# Changing a minibinder against replication protein P

The target is replication protein P from Pasteurellaceae.

Target sequence: MGAVTNPSHVVPKRSEALSQNADAFINWLFEELAGTFPAWKSAFDSQQSITTTKRIWFEALSENKIKRSEISQGLREARKSTNPFLPSVGQFIAWCKVIDYETLGLPSLEQLLKRLNHFAFFGLEEADKFSFKNDAEYWLITDLYRRERRYLWQESTLRSQAEQALLKMAKRIQAGENIPERAKAIEKPKEYIPAHPLVEAELRKRRSMKQEGWNG

Starting minibinder: MTKEEKKEVKKEVKEELKEAKKELKEAGKLDKFKMPELGFVLLQSFDIIDDELVDELFDIADEVIKE

Here is the predicted structure of the unmutated complex.
């Protein structure tokens, strides 16, 4: 390589560099989609219509602030589709928003409902005997159990509330919130089971004697 | 990522967007509609897996656009 003359003072503007990166991003995404959907070209009668669609997709993804992690999730969901045709951008965005509960340490809705049903044989007073899979499951099950009993939910309401609770927990985990340890949350007294009144009276009497010494 | 690393990324993103906005303004092409797109692609170009940080970076981009 001979002497390289300094390309005199030409430094790519940042706006131009970002625009080139935008083109690279959307071209990359459409290559991934083309590999996933073998009939993708059926929607297009010209290169101009492909170019227009890329612009519309870019604008939509930008307006919805789709994260890089969400693009990856959308592509994973796209690979599950049995439709050989290119999806709408709205469909792809919906796939980007699919939450993979397993990767967050959360159960599926059906697993949660099954586990909640099993927990009902124990109840809150025997919660310490139920083998929760993790702290998130503990909070999901115990909160749903309390609310179901308090409001006397029918099965359809329970299912809807469980789905909402899962989604809320998933969003909290994705936002980096710490899930409280179950040991600290159980500090509250068990569902009340007072000692028999005679036993309580005797215990109070014995505590008084110890505090004040022997005065019988 | 450490708190110091996150702070450095936020500073870099803010500076990149401010410079891009300045370039568009000087060319007489400032269009607030275009800044969301530039912020979006900038954040795609960073290999950031921390979703909370990405949310904070989108907030920073909104602030730069609002100015």
């Amino acid at each position: 390589m001979g002497a390289v003359t300094n390309p005199s003072h030409v430094v790519p503007k940042r706006s131009e560099a970002l625009s080139q990166n935008a083109d690279a991003f959307i071209n990359w995404l459409f290559e991934e989609l083309a590999g996933t959907f073998p009939a993708w070209k059926s929607a297009f009668d010209s290169q101009q219509s492909i170019t227009t669609t890329k612009r519309i997709w870019f604008e939509a993804l930008s307006e919805n602030k789709i994260k890089r992690s969400e693009i990856s999730q959308g592509l994973r969901e796209a690979r599950k589709s049995t439709n050989p045709f290119l999806p709408s951008v709205g469909q792809f965005i919906a796939w980007c928003k699919v939450i993979d509960y397993e990767t967050l340490g959360l159960p599926s809705l059906e697993q949660l409902l099954k586990r909640l049903n099993h927990f009902a044989f124990f109840g809150l007073e025997e919660a310490d005997k139920f083998s929760f899979k993790n702290d998130a499951e503990y909070w999901l099950i115990t909160d749903l159990y309390r609310r179901e009993r308090r409001y006397l939910w029918q099965e359809s309401t329970l299912r809807s509330q469980a789905e909402q609770a899962l989604l809320k927990m998933a969003k909290r985990i994705q936002a980096g919130e710490n899930i409280p340890e179950r040991a600290k949350a159980i500090e509250k007294p068990k569902e009340y089971i007072p000692a028999h009144p005679l036993v309580e009276a005797e215990l109070r009497k014995r505590r008084s004697m110890k505090q004040e010494g022997w005065n019988g | 990522m450490t708190k110091e690393e996150k702070k450095e990324v936020k500073k870099e993103v803010k500076e990149e967007l401010k410079e891009a906005k300045k370039e568009l303004k000087e060319a007489g092409k400032l269009d607030k509609f275009k800044m969301p797109e530039l912020g979006f692609v900038l954040l795609q170009s960073f290999d950031i897996i921390d979703d909370e940080l990405v949310d904070e970076l989108f907030d920073i981009a909104d602030e730069v656009i609002k100015e």

All structures and binding effects described here are computed, not measured.

## 1. F40Q/S45I

The first variant, F40Q/S45I, is expected to reduce affinity sharply relative to the starting design. In binder helix 2, Phe40 rests against target Phe25, Phe58, Leu61, Ser62 and Ile66, while Ser45 only grazes target Asn21 and Arg68. The variant cannot be placed reliably on the target. Polar glutamine is probably a poor fit for this largely hydrophobic patch, though Ile45 may contribute. The starting design remains the running best.

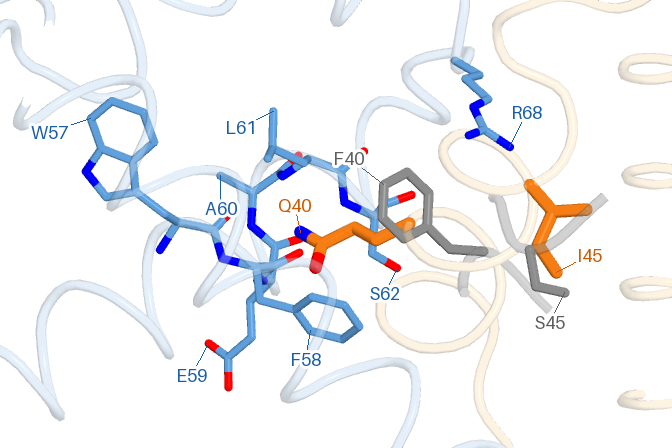
F40Q/S45I laid onto the earlier pose near target Phe58, Leu61, Ser62 and Arg68, with old side chains gray, new ones orange and target residues blue. Throughout, dashed lines are the polar contacts of just the one model drawn; the text goes by what most predictions agree on, which may be fewer bonds.

## 2. K14R/F33K

K14R/F33K is expected to enhance affinity and becomes the running best. Neither binder position 14, in helix 1, nor position 33, in helix 2, touches the target consistently before or after. The contacts therefore do not explain the gain.

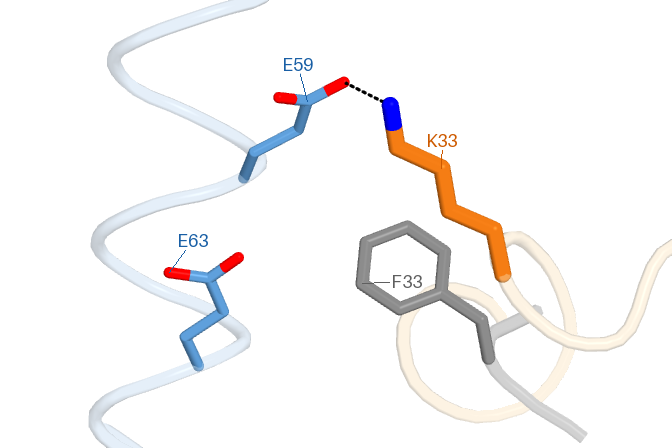
F33K with target Glu59 and Glu63.

## 3. F40Y/V41L

With F40Y/V41L, a large drop in affinity is expected, and neither change is kept. Binder Tyr40 gains contact with target Lys65 and a hydrogen bond to the backbone of target Ile66, but loses target Phe25. Next along helix 2, Leu41 keeps valine's contacts with target Leu18, Ala22 and Phe58, but not Asn21. Binder Ala20 also leaves target Ser15. Both side chains grow, which may disturb a close fit.

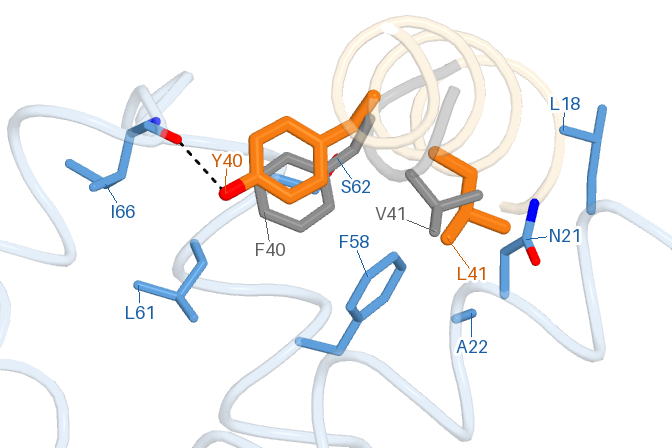
F40Y/V41L with target Leu18, Asn21, Ala22, Phe58, Leu61, Ser62 and Ile66.

## 4. A20V/P36G

A20V/P36G is expected to reduce affinity greatly and is set aside. In binder helix 1, Ala20 touches target Ser15, and the larger valine also reaches target Arg14. Binder position 36, in helix 2, only brushes target Ser62 as either proline or glycine. The binder shifts on the target, perhaps because valine needs more room or because glycine loosens a backbone that proline restrained.

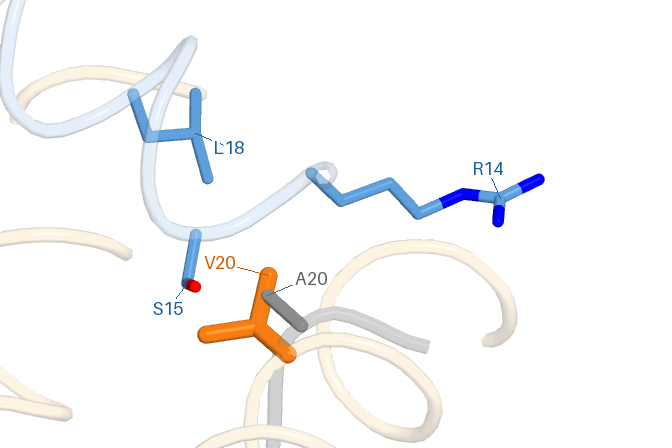
A20V with target Arg14, Ser15 and Leu18.

## 5. E37N/Q44N

Much lower affinity is expected from E37N/Q44N, so the running best stands. In binder helix 2, Glu37 touches target Phe58 and lies near the like charge of target Glu59. Asn37 keeps the contact, removes that charge and hydrogen-bonds to target Ser62, as does the backbone of binder Pro36.

Farther along the helix, Gln44 lies against target Phe25 and Arg68 and hydrogen-bonds to the backbone of target Ile66. The shorter Asn44 hydrogen-bonds with Arg68 but loses the packing and the Ile66 bond, suggesting that reach matters here.

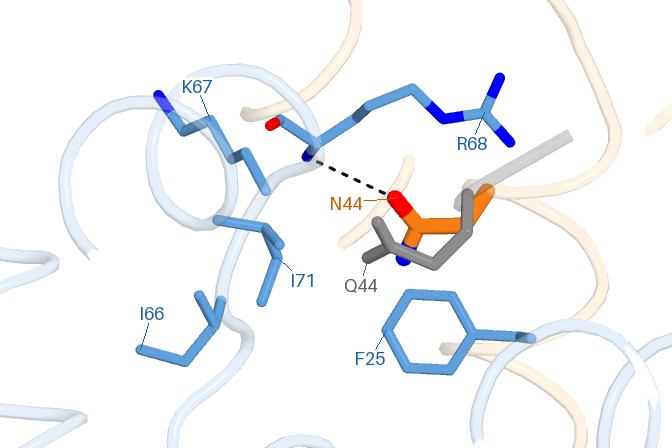
Q44N with target Phe25, Ile66, Lys67, Arg68 and Ile71.

## 6. D31T/Q44N

D31T/Q44N is expected to reduce affinity steeply and is discarded. Binder Asp31 sits in a loop with no lasting target contact, and the variant has no dependable bound arrangement. Q44N has now accompanied large losses with different partners. This points toward a need for glutamine's reach to target Phe25 and Ile66, although the change is not tested alone.

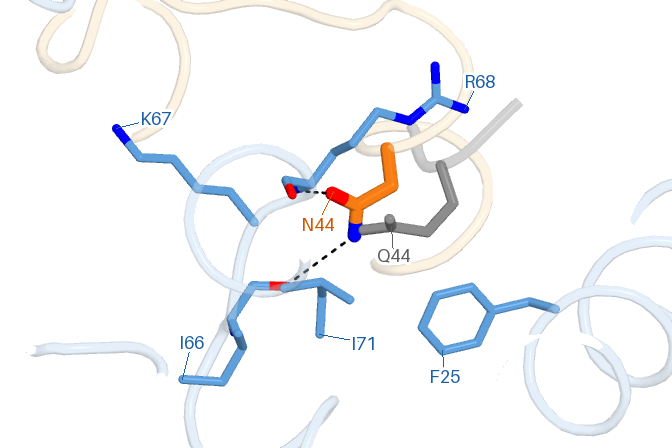
Q44N with target Phe25, Ile66, Lys67, Arg68 and Ile71.

## 7. K33F/E37A

For K33F/E37A, the expected reduction in affinity is large, and the running best is unchanged. In binder helix 2, Lys33 has no regular target partner, while Glu37 touches target Phe58. How the variant would sit is uncertain. It undoes part of the gain-producing pair in variant 2, and alanine offers Phe58 less surface, so either change could be responsible.

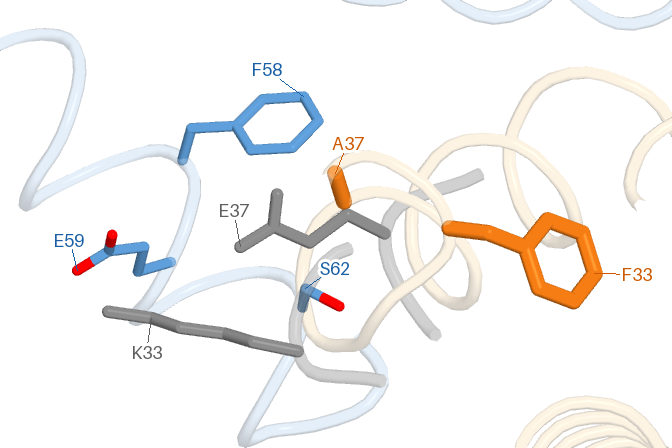
K33F/E37A with target Phe58, Glu59 and Ser62.

## 8. E37N/I49D

E37N/I49D is expected to enhance affinity, and both changes are carried forward. Binder Asn37 again keeps target Phe58, hydrogen-bonds to target Ser62 and removes a negative charge beside target Glu59. In the binder loop after helix 2, Ile49 has no stable contact, whereas Asp49 lightly touches target Gln174 and Ala175. Either change may help, and the result further implicates Q44N in the loss in variant 5.

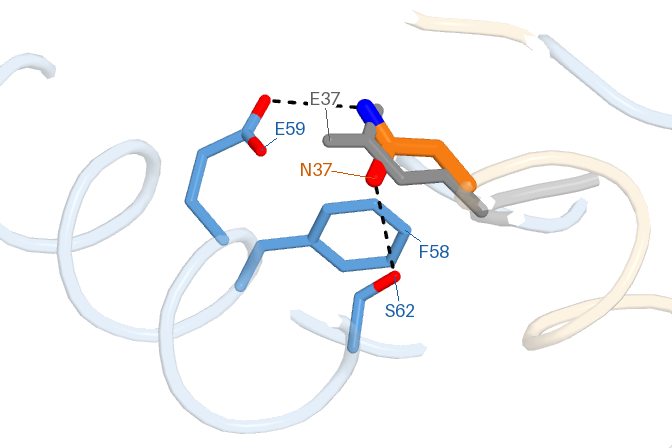
E37N with target Phe58, Glu59 and Ser62.

## 9. N37F/S45N

Affinity is expected to fall sharply with N37F/S45N, which is not retained. In binder helix 2, Asn37 touches target Phe58 and bonds to target Ser62, while Ser45 just skims target Arg68. Phenylalanine cannot make that side-chain hydrogen bond, and Asn45 adds bulk beside Gln44. With no trustworthy model of the complex, the cause stays open.

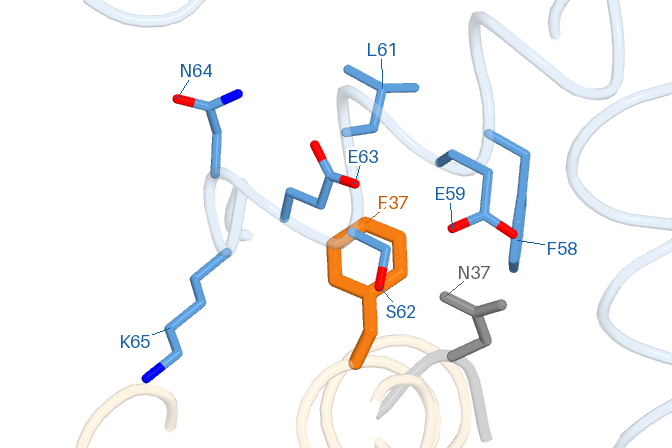
N37F laid onto the earlier pose near target Phe58, Glu59, Leu61 and Ser62.

## 10. F40L/D51Q

F40L/D51Q is expected to reduce affinity greatly and is dropped. Binder Asp51, in helix 3, is only marginally in contact with target Lys67, Ser69 and Gln174 at this stage. The variant's placement is unresolved. Leucine is hydrophobic, but may not span the patch from target Phe25 to Ile66 as the Phe40 ring does. Gln51 also removes a negative charge near Lys67.

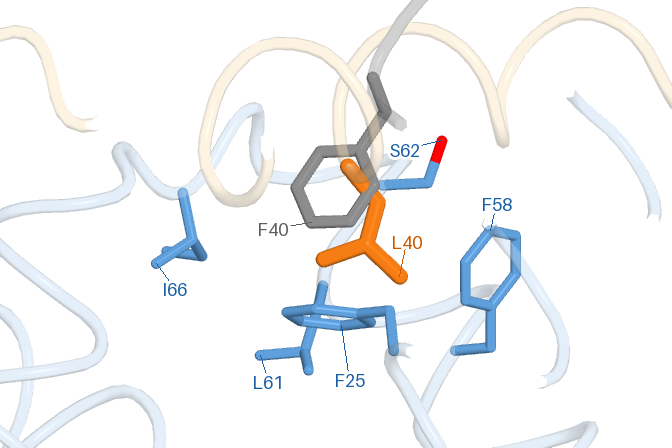
F40L laid onto the earlier pose among target Phe25, Phe58, Leu61, Ser62 and Ile66.

## 11. L24Y/F58Y

The expected effect of L24Y/F58Y is a large reduction in affinity, leaving the running best in place. Tyr24, in binder helix 1, touches target Ser15 as leucine does. Tyr58, in binder helix 3, keeps phenylalanine's contact with target Lys65 and adds a hydrogen bond to the backbone of target Ile66. Binder Asp47 gains a salt bridge with target Arg68, while binder Ala20 loses Ser15. These contacts do not readily explain so large a loss.

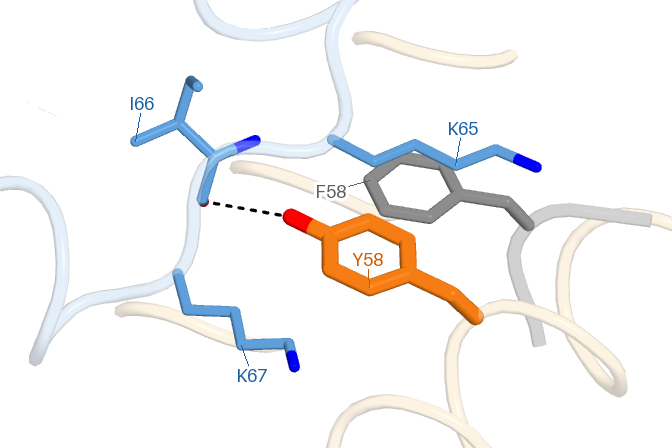
Binder change F58Y with target Lys65, Ile66 and Lys67.

## 12. K34N/G39A

K34N/G39A is expected to enhance affinity, making it the new running best. Neither position in binder helix 2 has a persistent target contact before or after. Elsewhere, binder Glu23 settles against target Ser15, and binder Asp49 hydrogen-bonds to target Ser69 and, through its backbone, to target Lys67. Salt bridges from binder Asp55 to target Lys67 and binder Asp62 to target Lys65 disappear. The benefit is probably indirect: alanine favors a helix more than glycine does and may steady Phe40 and Val41, though Asn34 could also matter.

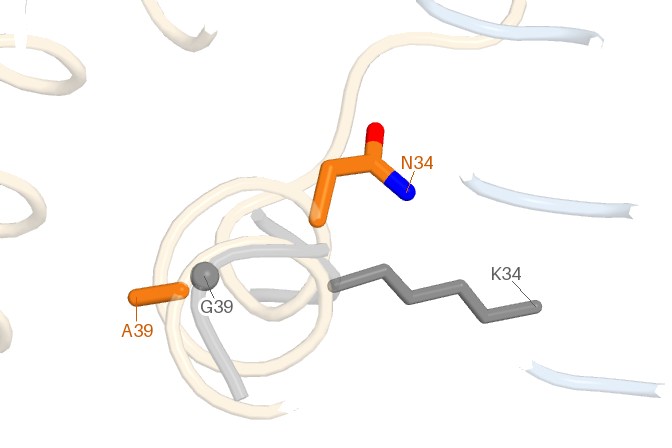
K34N/G39A, with no target residue close enough to be drawn.

## 13. F40I/Q44M

A steep reduction in affinity is expected for F40I/Q44M, and it goes no further. No credible bound arrangement emerges. In binder helix 2, branched isoleucine replaces the flat ring lying against target Phe25, Phe58 and Leu61. Methionine has roughly glutamine's length but lacks the amide for hydrogen bonding to the target backbone around Ile66 and Arg68. Either loss could be costly.

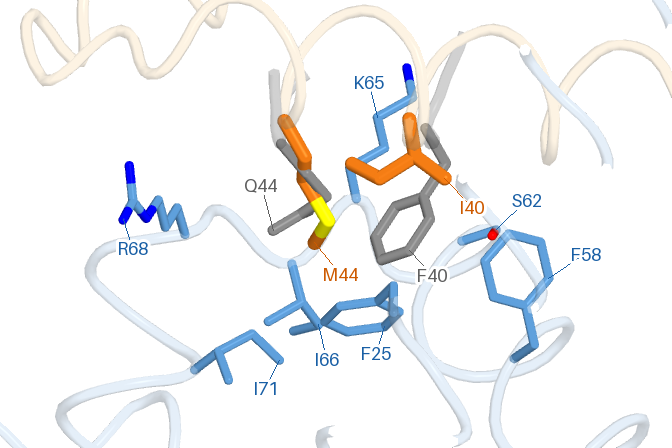
F40I/Q44M with target Phe25, Phe58, Ile66 and Arg68.

## 14. E19P/E23T

E19P/E23T is expected to reduce affinity and is not adopted. In binder helix 1, Glu19 touches target Arg14, a contact proline loses. Binder Glu23 lies along target Lys13, Arg14 and Ser15, hydrogen-bonding to the Arg14 and Ser15 backbone and the Ser15 side chain; threonine only grazes Ser15. Binder Glu16 loses its salt bridge to target Arg14, Leu24 loses target Ser15, and Gln44 loses its bond to the target Arg68 backbone. The shorter threonine and helix-disrupting proline probably loosen this edge of the interface.

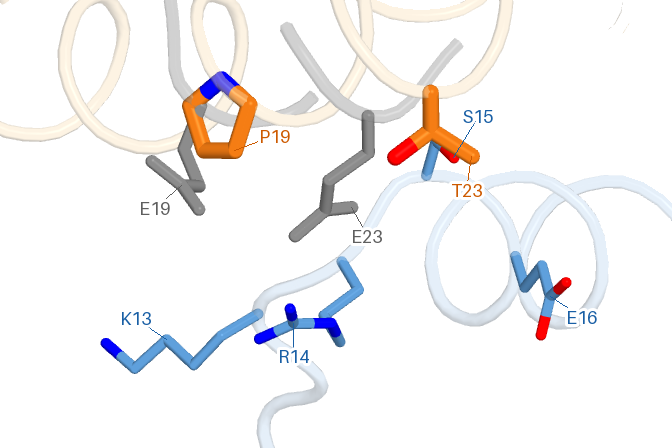
E19P/E23T with target Lys13, Arg14, Ser15 and Glu16.

## 15. E16I/N37W

E16I/N37W is expected to leave affinity about the same, so the running best stays. In binder helix 1, Ile16 still touches target Arg14 but cannot form glutamate's salt bridge, which binder Glu19 takes over. Binder Trp37 trades the hydrogen bond to target Ser62 for contact with target Glu59 while keeping target Phe58. Binder Val41 loses target Asn21. These exchanges may balance, and they suggest that neither the Ser62 bond nor a small residue at 37 is essential.

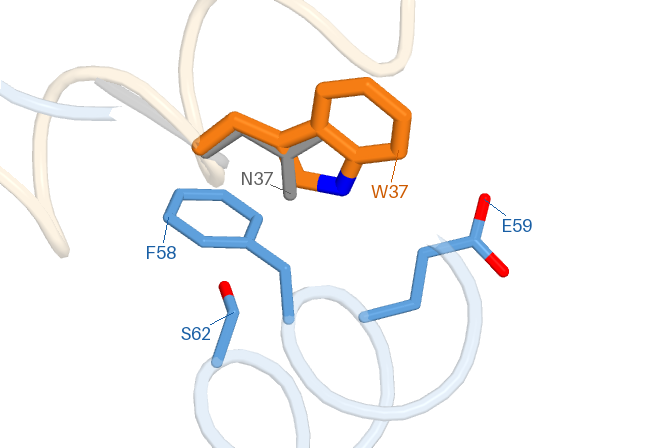
N37W with target Phe58, Glu59 and Ser62.

## 16. D47R/D51V

With D47R/D51V, affinity is expected to drop greatly, and both changes are left behind. Binder loop residue Asp47 rests against target Arg68, and Asp51 in helix 3 now forms salt bridges with target Lys67 and Lys171. The variant cannot be positioned with confidence. Removing both acids and adding an arginine probably spoils the charge match with this positive surface.

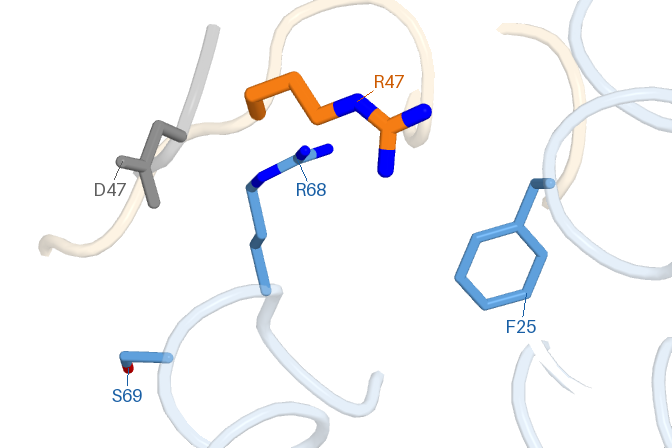
D47R laid onto the earlier pose near target Phe25, Arg68 and Ser69.

## 17. N37A/D49I

N37A/D49I is expected to reduce affinity sharply and does not replace the running best. Binder Ala37 keeps target Phe58 but loses the bond to target Ser62. Binder Ile49 gives up aspartate's links to target Lys67, Ser69 and Gln174, instead touching target Ala175 and forming a backbone hydrogen bond with it.

Binder Asp51 still touches Lys67 and bonds to Ser69, but loses its Lys67 salt bridge. Binder Gln44 loses its bond to the target Arg68 backbone, and binder Val54 leaves target Lys65, while binder Leu38 gains target Ser15. Disruption of the polar network around the loop is a plausible cause, though Ala37 may share in it.

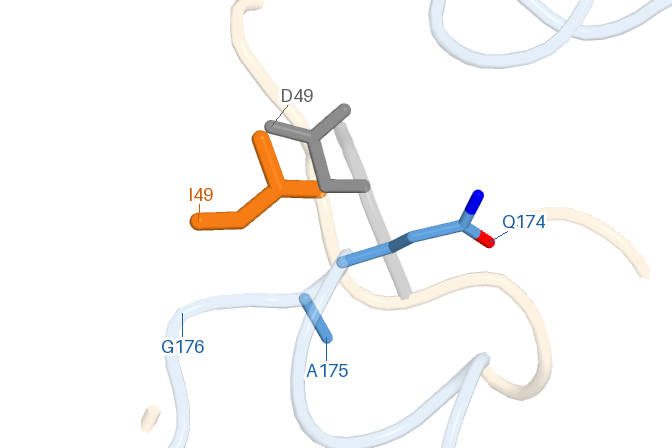
D49I, with the old binder laid onto the new pose, near target Gln174, Ala175 and Gly176.

## The resulting design

The overall best is variant 12, which carries K14R/F33K/K34N/E37N/G39A/I49D. It is expected to enhance affinity greatly over the starting design, and its interface is modelled with confidence.

Final minibinder: MTKEEKKEVKKEVREELKEAKKELKEAGKLDKKNMPNLAFVLLQSFDIDDDELVDELFDIADEVIKE

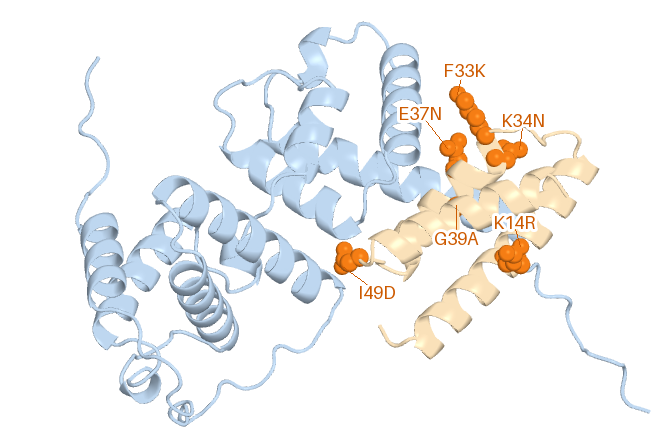
The whole final complex, with the target pale blue, the binder pale orange and side chains that differ from the start shown as orange spheres.

## What this target wants from a binder

Changes were always made in pairs, so preferences at single positions are inferences.

At the center, the predictions favor binder Phe40 on the hydrophobic patch formed by target Phe25, Phe58, Leu61 and Ile66, with compact Val41 beside it and Leu38 and Leu42 against target Leu18. They also favor Gln44, which combines reach with an amide that bonds to the target backbone. Every variant replacing Phe40 or Gln44 has much lower predicted affinity.

Around this core, the predictions favor complementary polar groups. Binder Asp47, Asp49, Asp51 and Asp55 face the positive region comprising target Lys65, Lys67, Arg68 and Lys171. Binder Glu23 holds target Arg14 and Ser15, with another glutamate supplying a salt bridge to that arginine. Near target Glu59, the favored design has neutral Asn37 and positive Lys33, which forms a salt bridge with it in the final model. Trp37 appears tolerated, and Ala39 may support the helix from outside the interface.

The predictions argue against even conservative replacements of Phe40 and Gln44, alanine at 37, stripping acids from positions 47 to 51, and proline or shortened side chains where helix 1 meets the target. An added hydrogen bond does not ensure better predicted affinity when the surrounding fit is disturbed.